Student: The target is a LytTR family DNA-binding domain-containing protein from Enterococcus cecorum: MRYTSLLGAYEALQYVYEKYDMSDAEDDFILELLKRTIRLPFNDIYYFETIANHRIKLISKNRILEFYGSLKEIEKMDERLFRCHNSVLINLNNVIEISRQDGCVYFENSISCPVARKNFRSLREKIK

The starting binder is an antibody Fv: VH: EVQLQQSGAELVRPGALVKLSCKASGFTFTSFYMHWVKQRPEQGLEWIGRITPLNGNAIYDPKFQGKASITADTSSNTAYLQLSSLTSEDTAVYYCARDFNGFGLNYLGYWGQGTSVTVSS VL: DIQMTQSPASLSVSVGETVTITCRASENINNLLAWYQQKQGKSPQLLVYAASKLADGVPSRFSGSGSGTQYSLKINSLQSEDFGNYYCQHAKNPRIVTFGGGTKLEIK

Predicted complex (target, then binder):
């Protein structure tokens, strides 16, 4: 395994979460990378996309971030993150509609993401 | 390099059916929406609809419900537009286009060369 | 449904002039707007997306601006290859693509 930045991010996420009082905390997503820490409210996350050469683009309500990583490893960080196809990992909390008819999920910012036919059932079960 | 190669010109009779093709290369076909756009002579652009090749589901502008049928074949990386019950109003150039990116913003980033369909009696 | 009003419908200008084409939406479209160029006898090509971002390979003499309901495409120092038709398009409704009526840019 060669994802030392994600392993470090997991440990930092556990440390930061425990260090900051949970009674005061927003539901934050913390990604500790090799040379930087990314923190934002979990519900601001729309999705992660692979763009090239293990580079990930995070699209959120207020900002777009690029970093080196793997969707496979990010997917393991929170069960609310769902792999809708090979290049895209979505935040289930920000899906406003699942359309089997249209073959996609919709987000409030006029964004949509294709979903593989085999994944609609599990996706529907996870957000009910 | 993204390329969309469309089928050749069609001359057809009123009431007939035609099926146009759009062969894609240079990208992962199942990662993008494929759109179809109509342009009548000396007229603007009309969006017909799009397909999600990943699952085969399509959506349409209501004006084309019942007129157009969009399908995709992931084994040949080809999108299809079928037009039924042709009339003179269907005489146009038809374009296929790929969505700009893989998360569906509905910007038409790459276009085929167009297919001319002429409906004459 | 969101209506797009594009103006002018046609424009006659000389090489080297600066041109502005406008597109007005019936409601706020949150910069979810694209501009397309269609040269005579060719397919449309994406020029601008997200109101102001240039597509790859588009000359810097093109620029998009605007917000809310009003958007513009500006062409500085018009070149002979710029003549043709220009279309705006909103992307606010994720289930439909709607183009403006177009602007024909002609040589004077």
């Amino acid at each position: 395994m060669r994802y030392t930045s994600l392993l470090g991010a997991y440990e930092a996420l556990q440390y930061v979460y425990e260090k900051y009082d949970m009674s005061d905390a927003e539901d934050d997503f913390i990604l500790e990378l090799l040379k930087r820490t990314i923190r934002l409210p979990f519900n601001d996350i729309y999705y992660f996309e692979t763009i090239a050469n293990h580079r990930i683009k995070l699209i959120s309500k207020n900002r777009i971030l690029e970093f080196y990583g793997s969707l496979k490893e990010i997917e393991k960080m929170d069960e609310r993150l769902f792999r809708c196809h090979n290049s895209v990992l979505i935040n289930l909390n920000n899906v406003i509609e699942i359309s089997r008819q249209d073959g996609c999920v919709y987000f409030e910012n006029s964004i949509s993401c294709p979903v593989a036919r085999k994944n609609f059932r599990s996706l529907r079960e996870k957000i009910k | 390099e993204v390329q969309l190669q469309q089928s050749g010109a069609e001359l057809v009779r009123p009431g007939a059916l035609v099926k146009l093709s759009c062969k894609a290369s240079g990208f992962t076909f199942t990662s993008f929406y494929m759109h179809w756009v109509k342009q009548r002579p000396e007229q603007g652009l009309e969006w017909i609809g799009r397909i999600t090749p990943l699952n085969g589901n399509a959506i349409y502008d209501p004006k084309f419900q019942g007129k157009a049928s969009i399908t995709a074949d992931t084994s040949s990386n080809t999108a299809y537009l079928q037009l039924s019950s042709l009339t003179s109003e269907d005489t146009a150039v038809y374009y296929c286009a790929r969505d700009f990116n893989g998360f569906g913003l509905n910007y038409l980033g790459y276009w085929g060369q167009g297919t001319s369909v002429t409906v004459s009696s | 449904d969101i209506q797009m009003t594009q103006s002018p419908a046609s424009l006659s200008v000389s090489v080297g002039e600066t041109v502005t084409i406008t597109c007005r939406a019936s409601e706020n479209i949150n910069n979810l707007l694209a501009w397309y160029q269609q040269k005579q006898g060719k397919s449309p090509q994406l020029l601008v997306y997200a109101a102001s971002k240039l597509a790859d390979g588009v000359p810097s003499r093109f620029s998009g601006s605007g917000s809310g309901t009003q958007y513009s495409l500006k062409i500085n120092s018009l070149q002979s290859e710029d003549f043709g038709n220009y279309y705006c398009q909103h992307a606010k409704n994720p289930r439909i693509v709607t183009f403006g009526g177009g602007t024909k840019l002609e040589i004077k």

How does it sit?

Tutor: Its heavy chain (HC) reaches the target around Pro114 and Gly103, while its light chain (LC) meets Ser110, Tyr106, Glu97 and Asp102. All structures and outcomes here are predictions, untested by experiment. Numbering is sequential along each chain, and residues without HC or LC belong to the target.

Student: What does HC Ser31Glu/Gly102Lys do? HC Ser31 grazes Ser87, and HC Gly102 lies near Glu49, His85, Val88 and Pro114.

Tutor: It ranks about the same, so the start remains the running best. HC Glu31 hydrogen-bonds to Ser87 and HC Lys102 to Thr50, without apparent benefit.

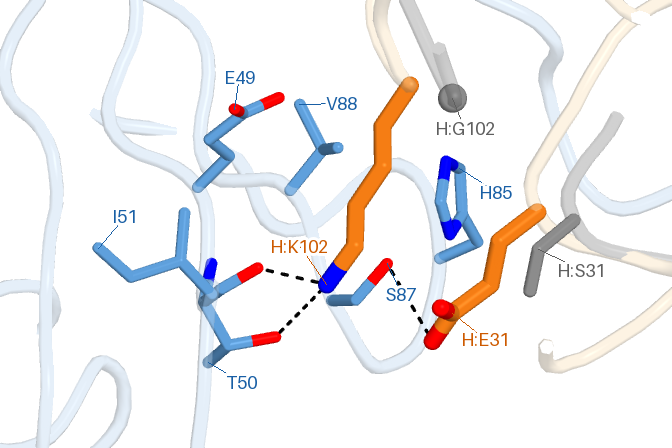
HC Ser31Glu/Gly102Lys near Glu49, Thr50 and Ser87, with old side chains gray, new ones orange and target residues blue. In every panel, a dashed line is a polar contact in that particular model; some don't hold up in repeat predictions, and the text doesn't count them.

Student: HC Asn55 hydrogen-bonds to the backbones of Gly103 and Val115. What about HC Asn55Tyr?

Tutor: That is predicted to impair binding, and no reliable pose emerges. A bulky ring probably cannot replace the small amide's backbone bonds.

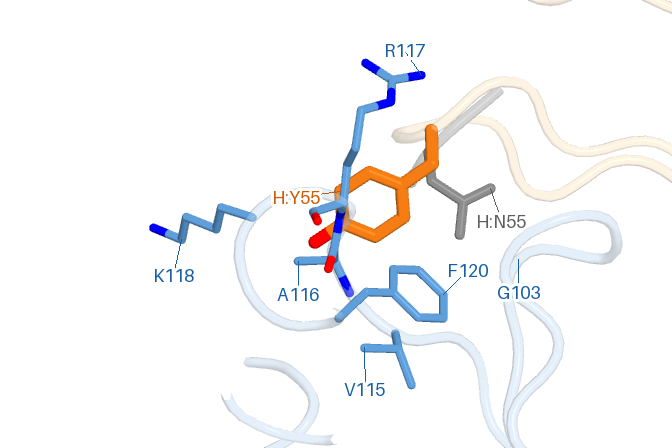
HC Asn55Tyr, overlaid on the earlier pose, near Gly103, Val115 and Arg117.

Student: And HC Phe103Trp, where the ring rests against Tyr47?

Tutor: It ranks worse, with its placement uncertain. The larger indole may not fit.

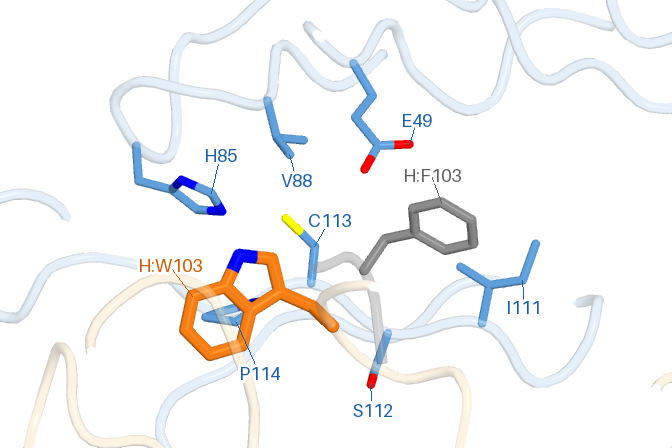
HC Phe103Trp, overlaid on the earlier pose, near Glu49, Val88 and Pro114.

Student: LC Lys92 bonds to Ser110 through its backbone. How does LC Lys92Tyr fare?

Tutor: This variant is less likely to bind, by the model. Without a dependable pose, the cause is unclear.

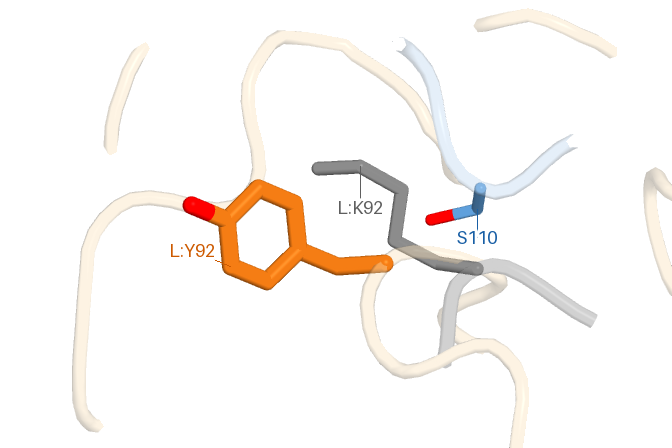
LC Lys92Tyr beside Ser110.

Student: What of HC Gly102Leu/LC Leu32Ser? The glycine skims Glu49 and Val88, the leucine Asn109 and Ser110.

Tutor: The pair ranks worse and finds no convincing pose. Either change could be responsible.

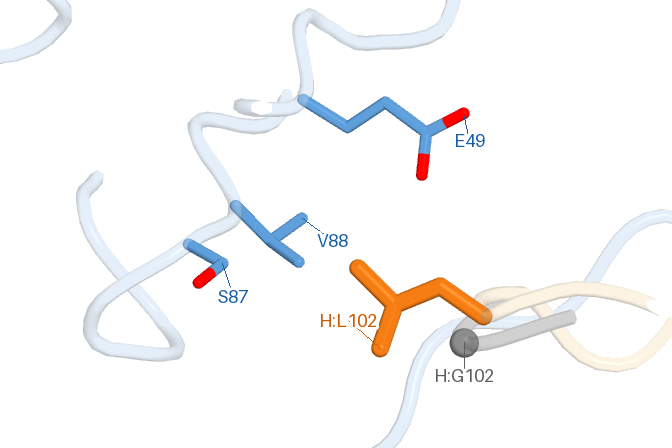
HC Gly102Leu near Glu49, Ser87 and Val88.

Student: HC Thr52 lies against Pro114. What happens with HC Thr52Ile?

Tutor: It is predicted to improve binding and becomes the running best. HC Ile52 still meets Pro114, whose nonpolar ring plausibly prefers a hydrocarbon neighbor to a hydroxyl. Elsewhere, HC Asn101 gains contact with Lys57 and Ile64, while HC Leu54 leaves Val115 and Ala116.

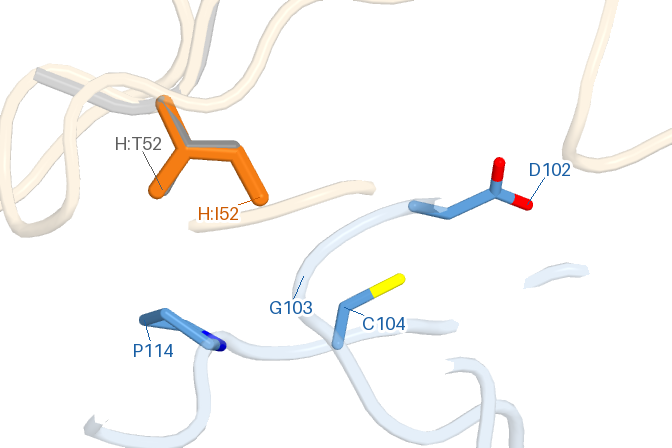
HC Thr52Ile near Gly103 and Pro114, with the old binder overlaid on the new pose.

Student: HC Leu54 now touches His85 and Pro114. How about HC Leu54Ser?

Tutor: That ranks worse. HC Ser54 hydrogen-bonds to His85 but misses Pro114, so it may cover too little surface.

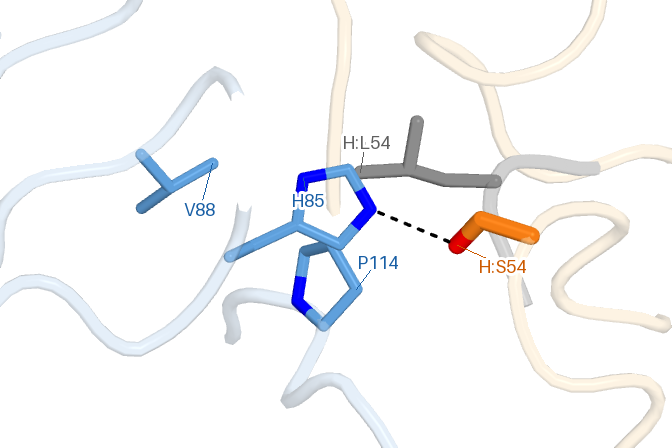
HC Leu54Ser near His85, Val88 and Pro114.

Student: And HC Gly104Ile, where the glycine pairs backbone to backbone with Ser112?

Tutor: The ranking holds level, and the change is left behind. The backbone bond survives and HC Ile104 reaches Tyr47 and Ile111, but HC Asn101 loses Lys57 and Ile64, perhaps cancelling the gain.

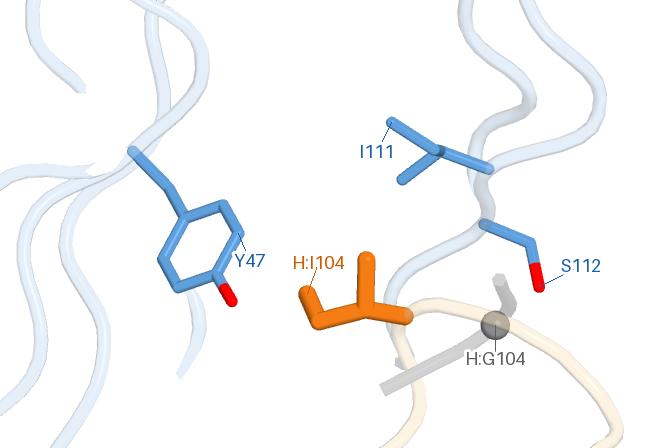
HC Gly104Ile beside Tyr47, Ile111 and Ser112.

Student: The backbone of LC Ala91 bonds to Ser110. What does LC Ala91Glu do?

Tutor: It ranks far worse, with no trustworthy pose. A long, charged side chain may be hard to accommodate where a methyl sat.

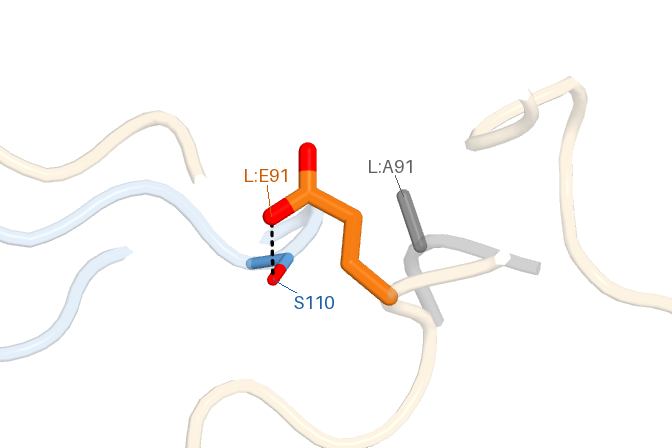
LC Ala91Glu beside Ser110.

Student: What about LC Lys92Tyr with HC Ile52 present? The lysine still makes its backbone bond to Ser110.

Tutor: This time it ranks better and joins the running best. LC Tyr92 makes the same bond, so contacts don't explain the gain. The reversal suggests that a change's effect depends on the rest of the binder.

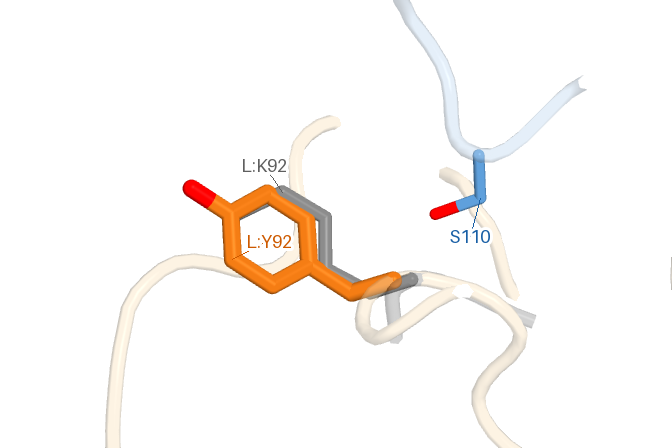
LC Lys92Tyr next to Ser110.

Student: And LC Tyr92Arg, at that same Ser110 contact?

Tutor: It is much less likely to bind, by the model. The backbone bond persists, but HC Thr28 loses Ile51 and HC Asn101 loses Ile64. The side chain may act indirectly, through how the antibody sits.

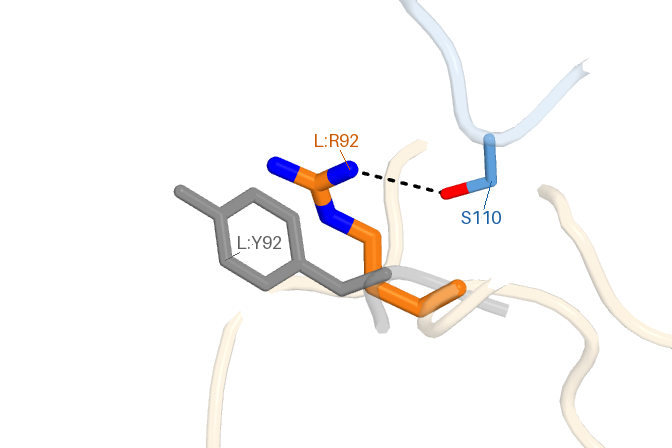
LC Tyr92Arg beside Ser110.

Student: What about HC Leu54Glu/Ala58Ser? The leucine contacts His85 and Pro114, and the alanine has no stable partner.

Tutor: Together they are predicted to impair binding. HC Glu54 touches His85 and Ala116, HC Ser58 stays unengaged, and HC Ser31 trades Glu49 for Ser87. Neither change can be blamed individually.

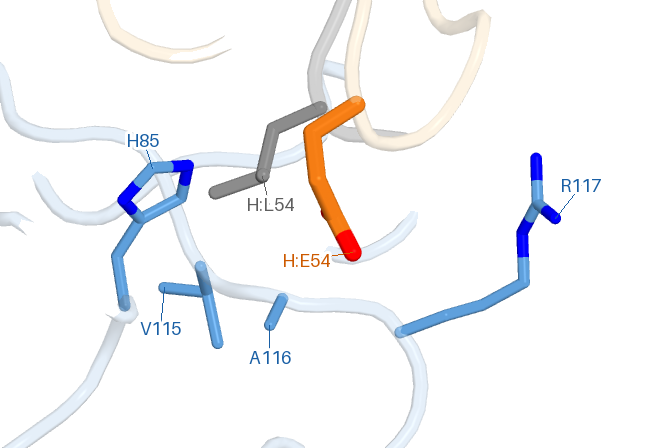
HC Leu54Glu near His85 and Ala116, with the old binder overlaid on the new pose.

Student: How does HC Phe103Arg/LC Leu32Ser do? The phenylalanine nestles among Tyr47, Glu49, Val88, Cys113 and Pro114, and the leucine touches Asn109.

Tutor: It ranks worse. HC Arg103 forms a salt bridge with Glu49 but gives up Val88, Cys113 and Pro114, while LC Ser32 loses Asn109. Lost nonpolar packing at either site could outweigh the charge pair.

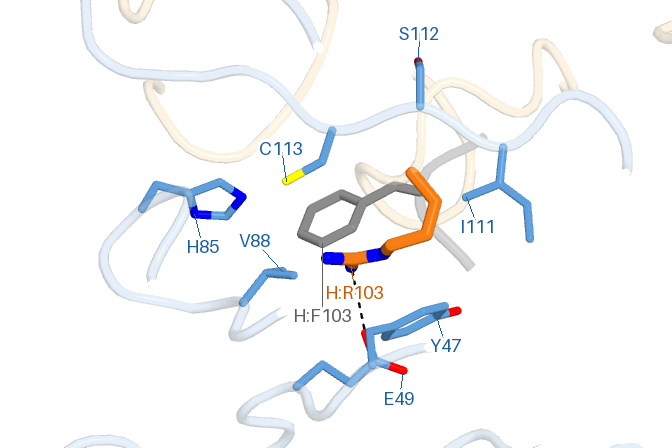
HC Phe103Arg near Tyr47, Glu49 and Val88.

Student: And HC Thr28Ile/LC Arg95Glu? The threonine bonds to Ile51's backbone, and the arginine forms salt bridges with Glu97 and Asp102.

Tutor: That is predicted to impair binding severely, leaving no credible pose. Repulsion between LC Glu95 and those acids is a likely cause, though HC Ile28 also lacks the bonding hydroxyl.

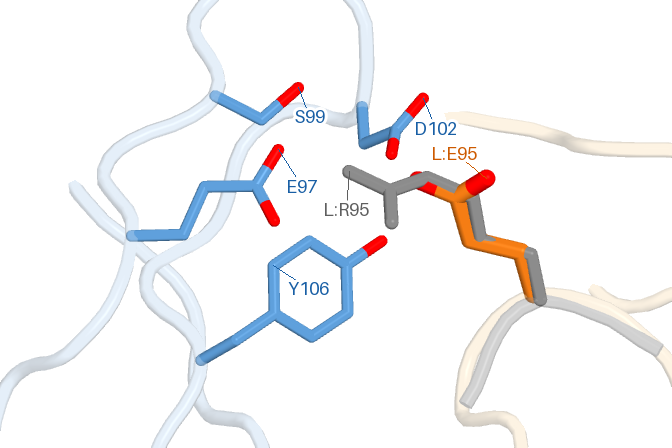
LC Arg95Glu, overlaid on the earlier pose, near Glu97, Asp102 and Tyr106.

Student: What about HC Leu54Glu/Asp99Asn? The leucine sits on His85 and Pro114, and the aspartate makes no lasting contact.

Tutor: It is more likely to bind, by the model, and both changes enter the running best. HC Glu54 again meets His85 and Ala116, while HC Tyr33 gains a bond to Ser112's backbone and HC Ile52 reaches Gly103. HC Asn99 has no steady partner. Removing its charge might offset the added glutamate or settle the loop, but neither change appears alone.

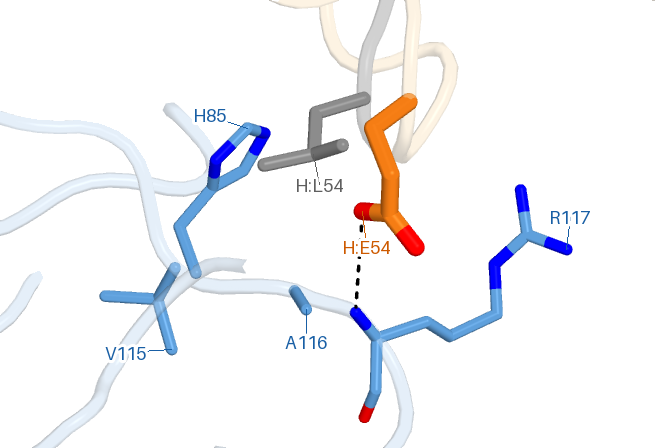
HC Leu54Glu near His85, Ala116 and Arg117, with the old binder overlaid on the new pose.

Student: And HC Gly104Asn/LC Asn30Thr? The glycine pairs with Ser112's backbone, and the asparagine brushes Asn109.

Tutor: It ranks far worse, and the pose is unresolved. Isoleucine was tolerated at HC 104, so size alone seems insufficient. The polar amide or the LC change could be at fault.

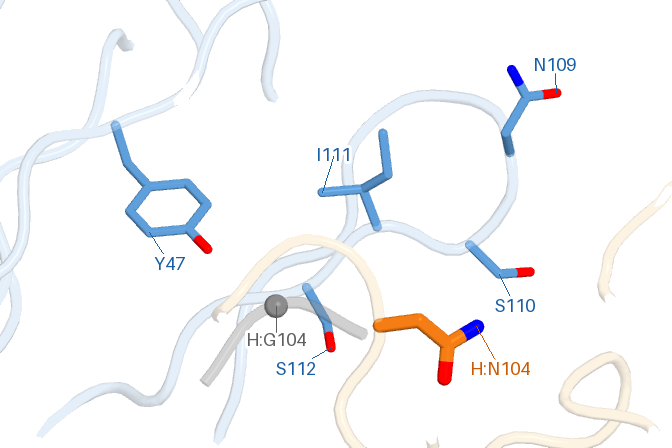
HC Gly104Asn near Tyr47, Ile111 and Ser112.

Student: What does HC Tyr33Leu/Asn101Tyr do? The tyrosine hydrogen-bonds to Ser112, and the asparagine only skirts Glu49 and Lys57.

Tutor: Predicted binding is greatly impaired. HC Tyr101 reaches Ile64, but HC Leu33 loses hold of the target. The missing Ser112 bonds are a plausible cause, though the changes come together.

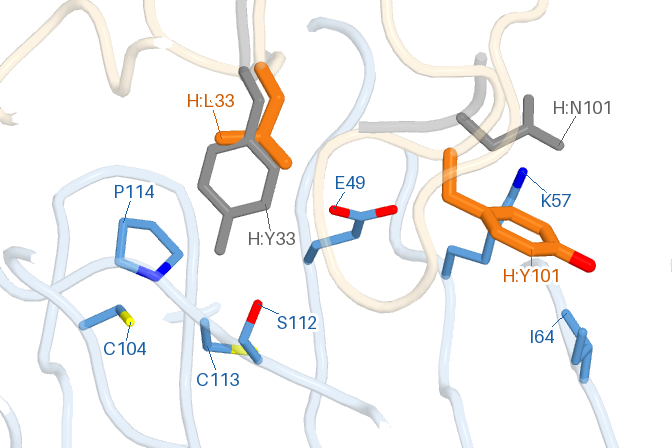
HC Tyr33Leu/Asn101Tyr near Lys57, Ile64 and Ser112.

Student: Which design comes out best?

Tutor: The one carrying HC Thr52Ile/Leu54Glu/Asp99Asn and LC Lys92Tyr. It ranks far better than the start, with a confidently predicted interface: VH: EVQLQQSGAELVRPGALVKLSCKASGFTFTSFYMHWVKQRPEQGLEWIGRIIPENGNAIYDPKFQGKASITADTSSNTAYLQLSSLTSEDTAVYYCARNFNGFGLNYLGYWGQGTSVTVSS VL: DIQMTQSPASLSVSVGETVTITCRASENINNLLAWYQQKQGKSPQLLVYAASKLADGVPSRFSGSGSGTQYSLKINSLQSEDFGNYYCQHAYNPRIVTFGGGTKLEIK

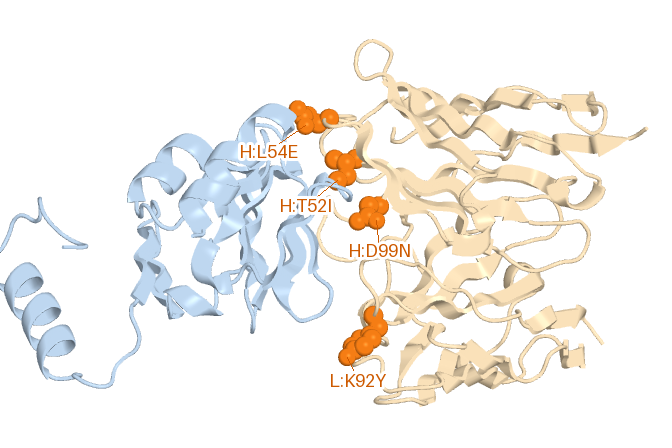
The final complex, with the target pale blue, the binder pale orange and changed side chains as orange spheres.

Student: So what does this target want?

Tutor: The predictions favor nonpolar packing around Pro114, from isoleucine at HC 52 and phenylalanine at HC 103. Around that, they favor HC Asn55's amide against the Gly103 and Val115 backbones, HC Tyr33 and the HC 104 backbone bonding to Ser112, and LC Arg95's positive charge facing Glu97 and Asp102. The support for HC Tyr33 and LC Arg95 comes from paired changes. LC Tyr92 helps with HC Ile52 present, and HC Glu54 is favored alongside HC Asn99.

They disfavor tyrosine at HC 55, tryptophan at HC 103, serine at HC 54, arginine at LC 92, glutamate at LC 91 and probably glutamate at LC 95. An extra hydrogen bond or salt bridge does not reliably raise the ranking, especially when packing is lost.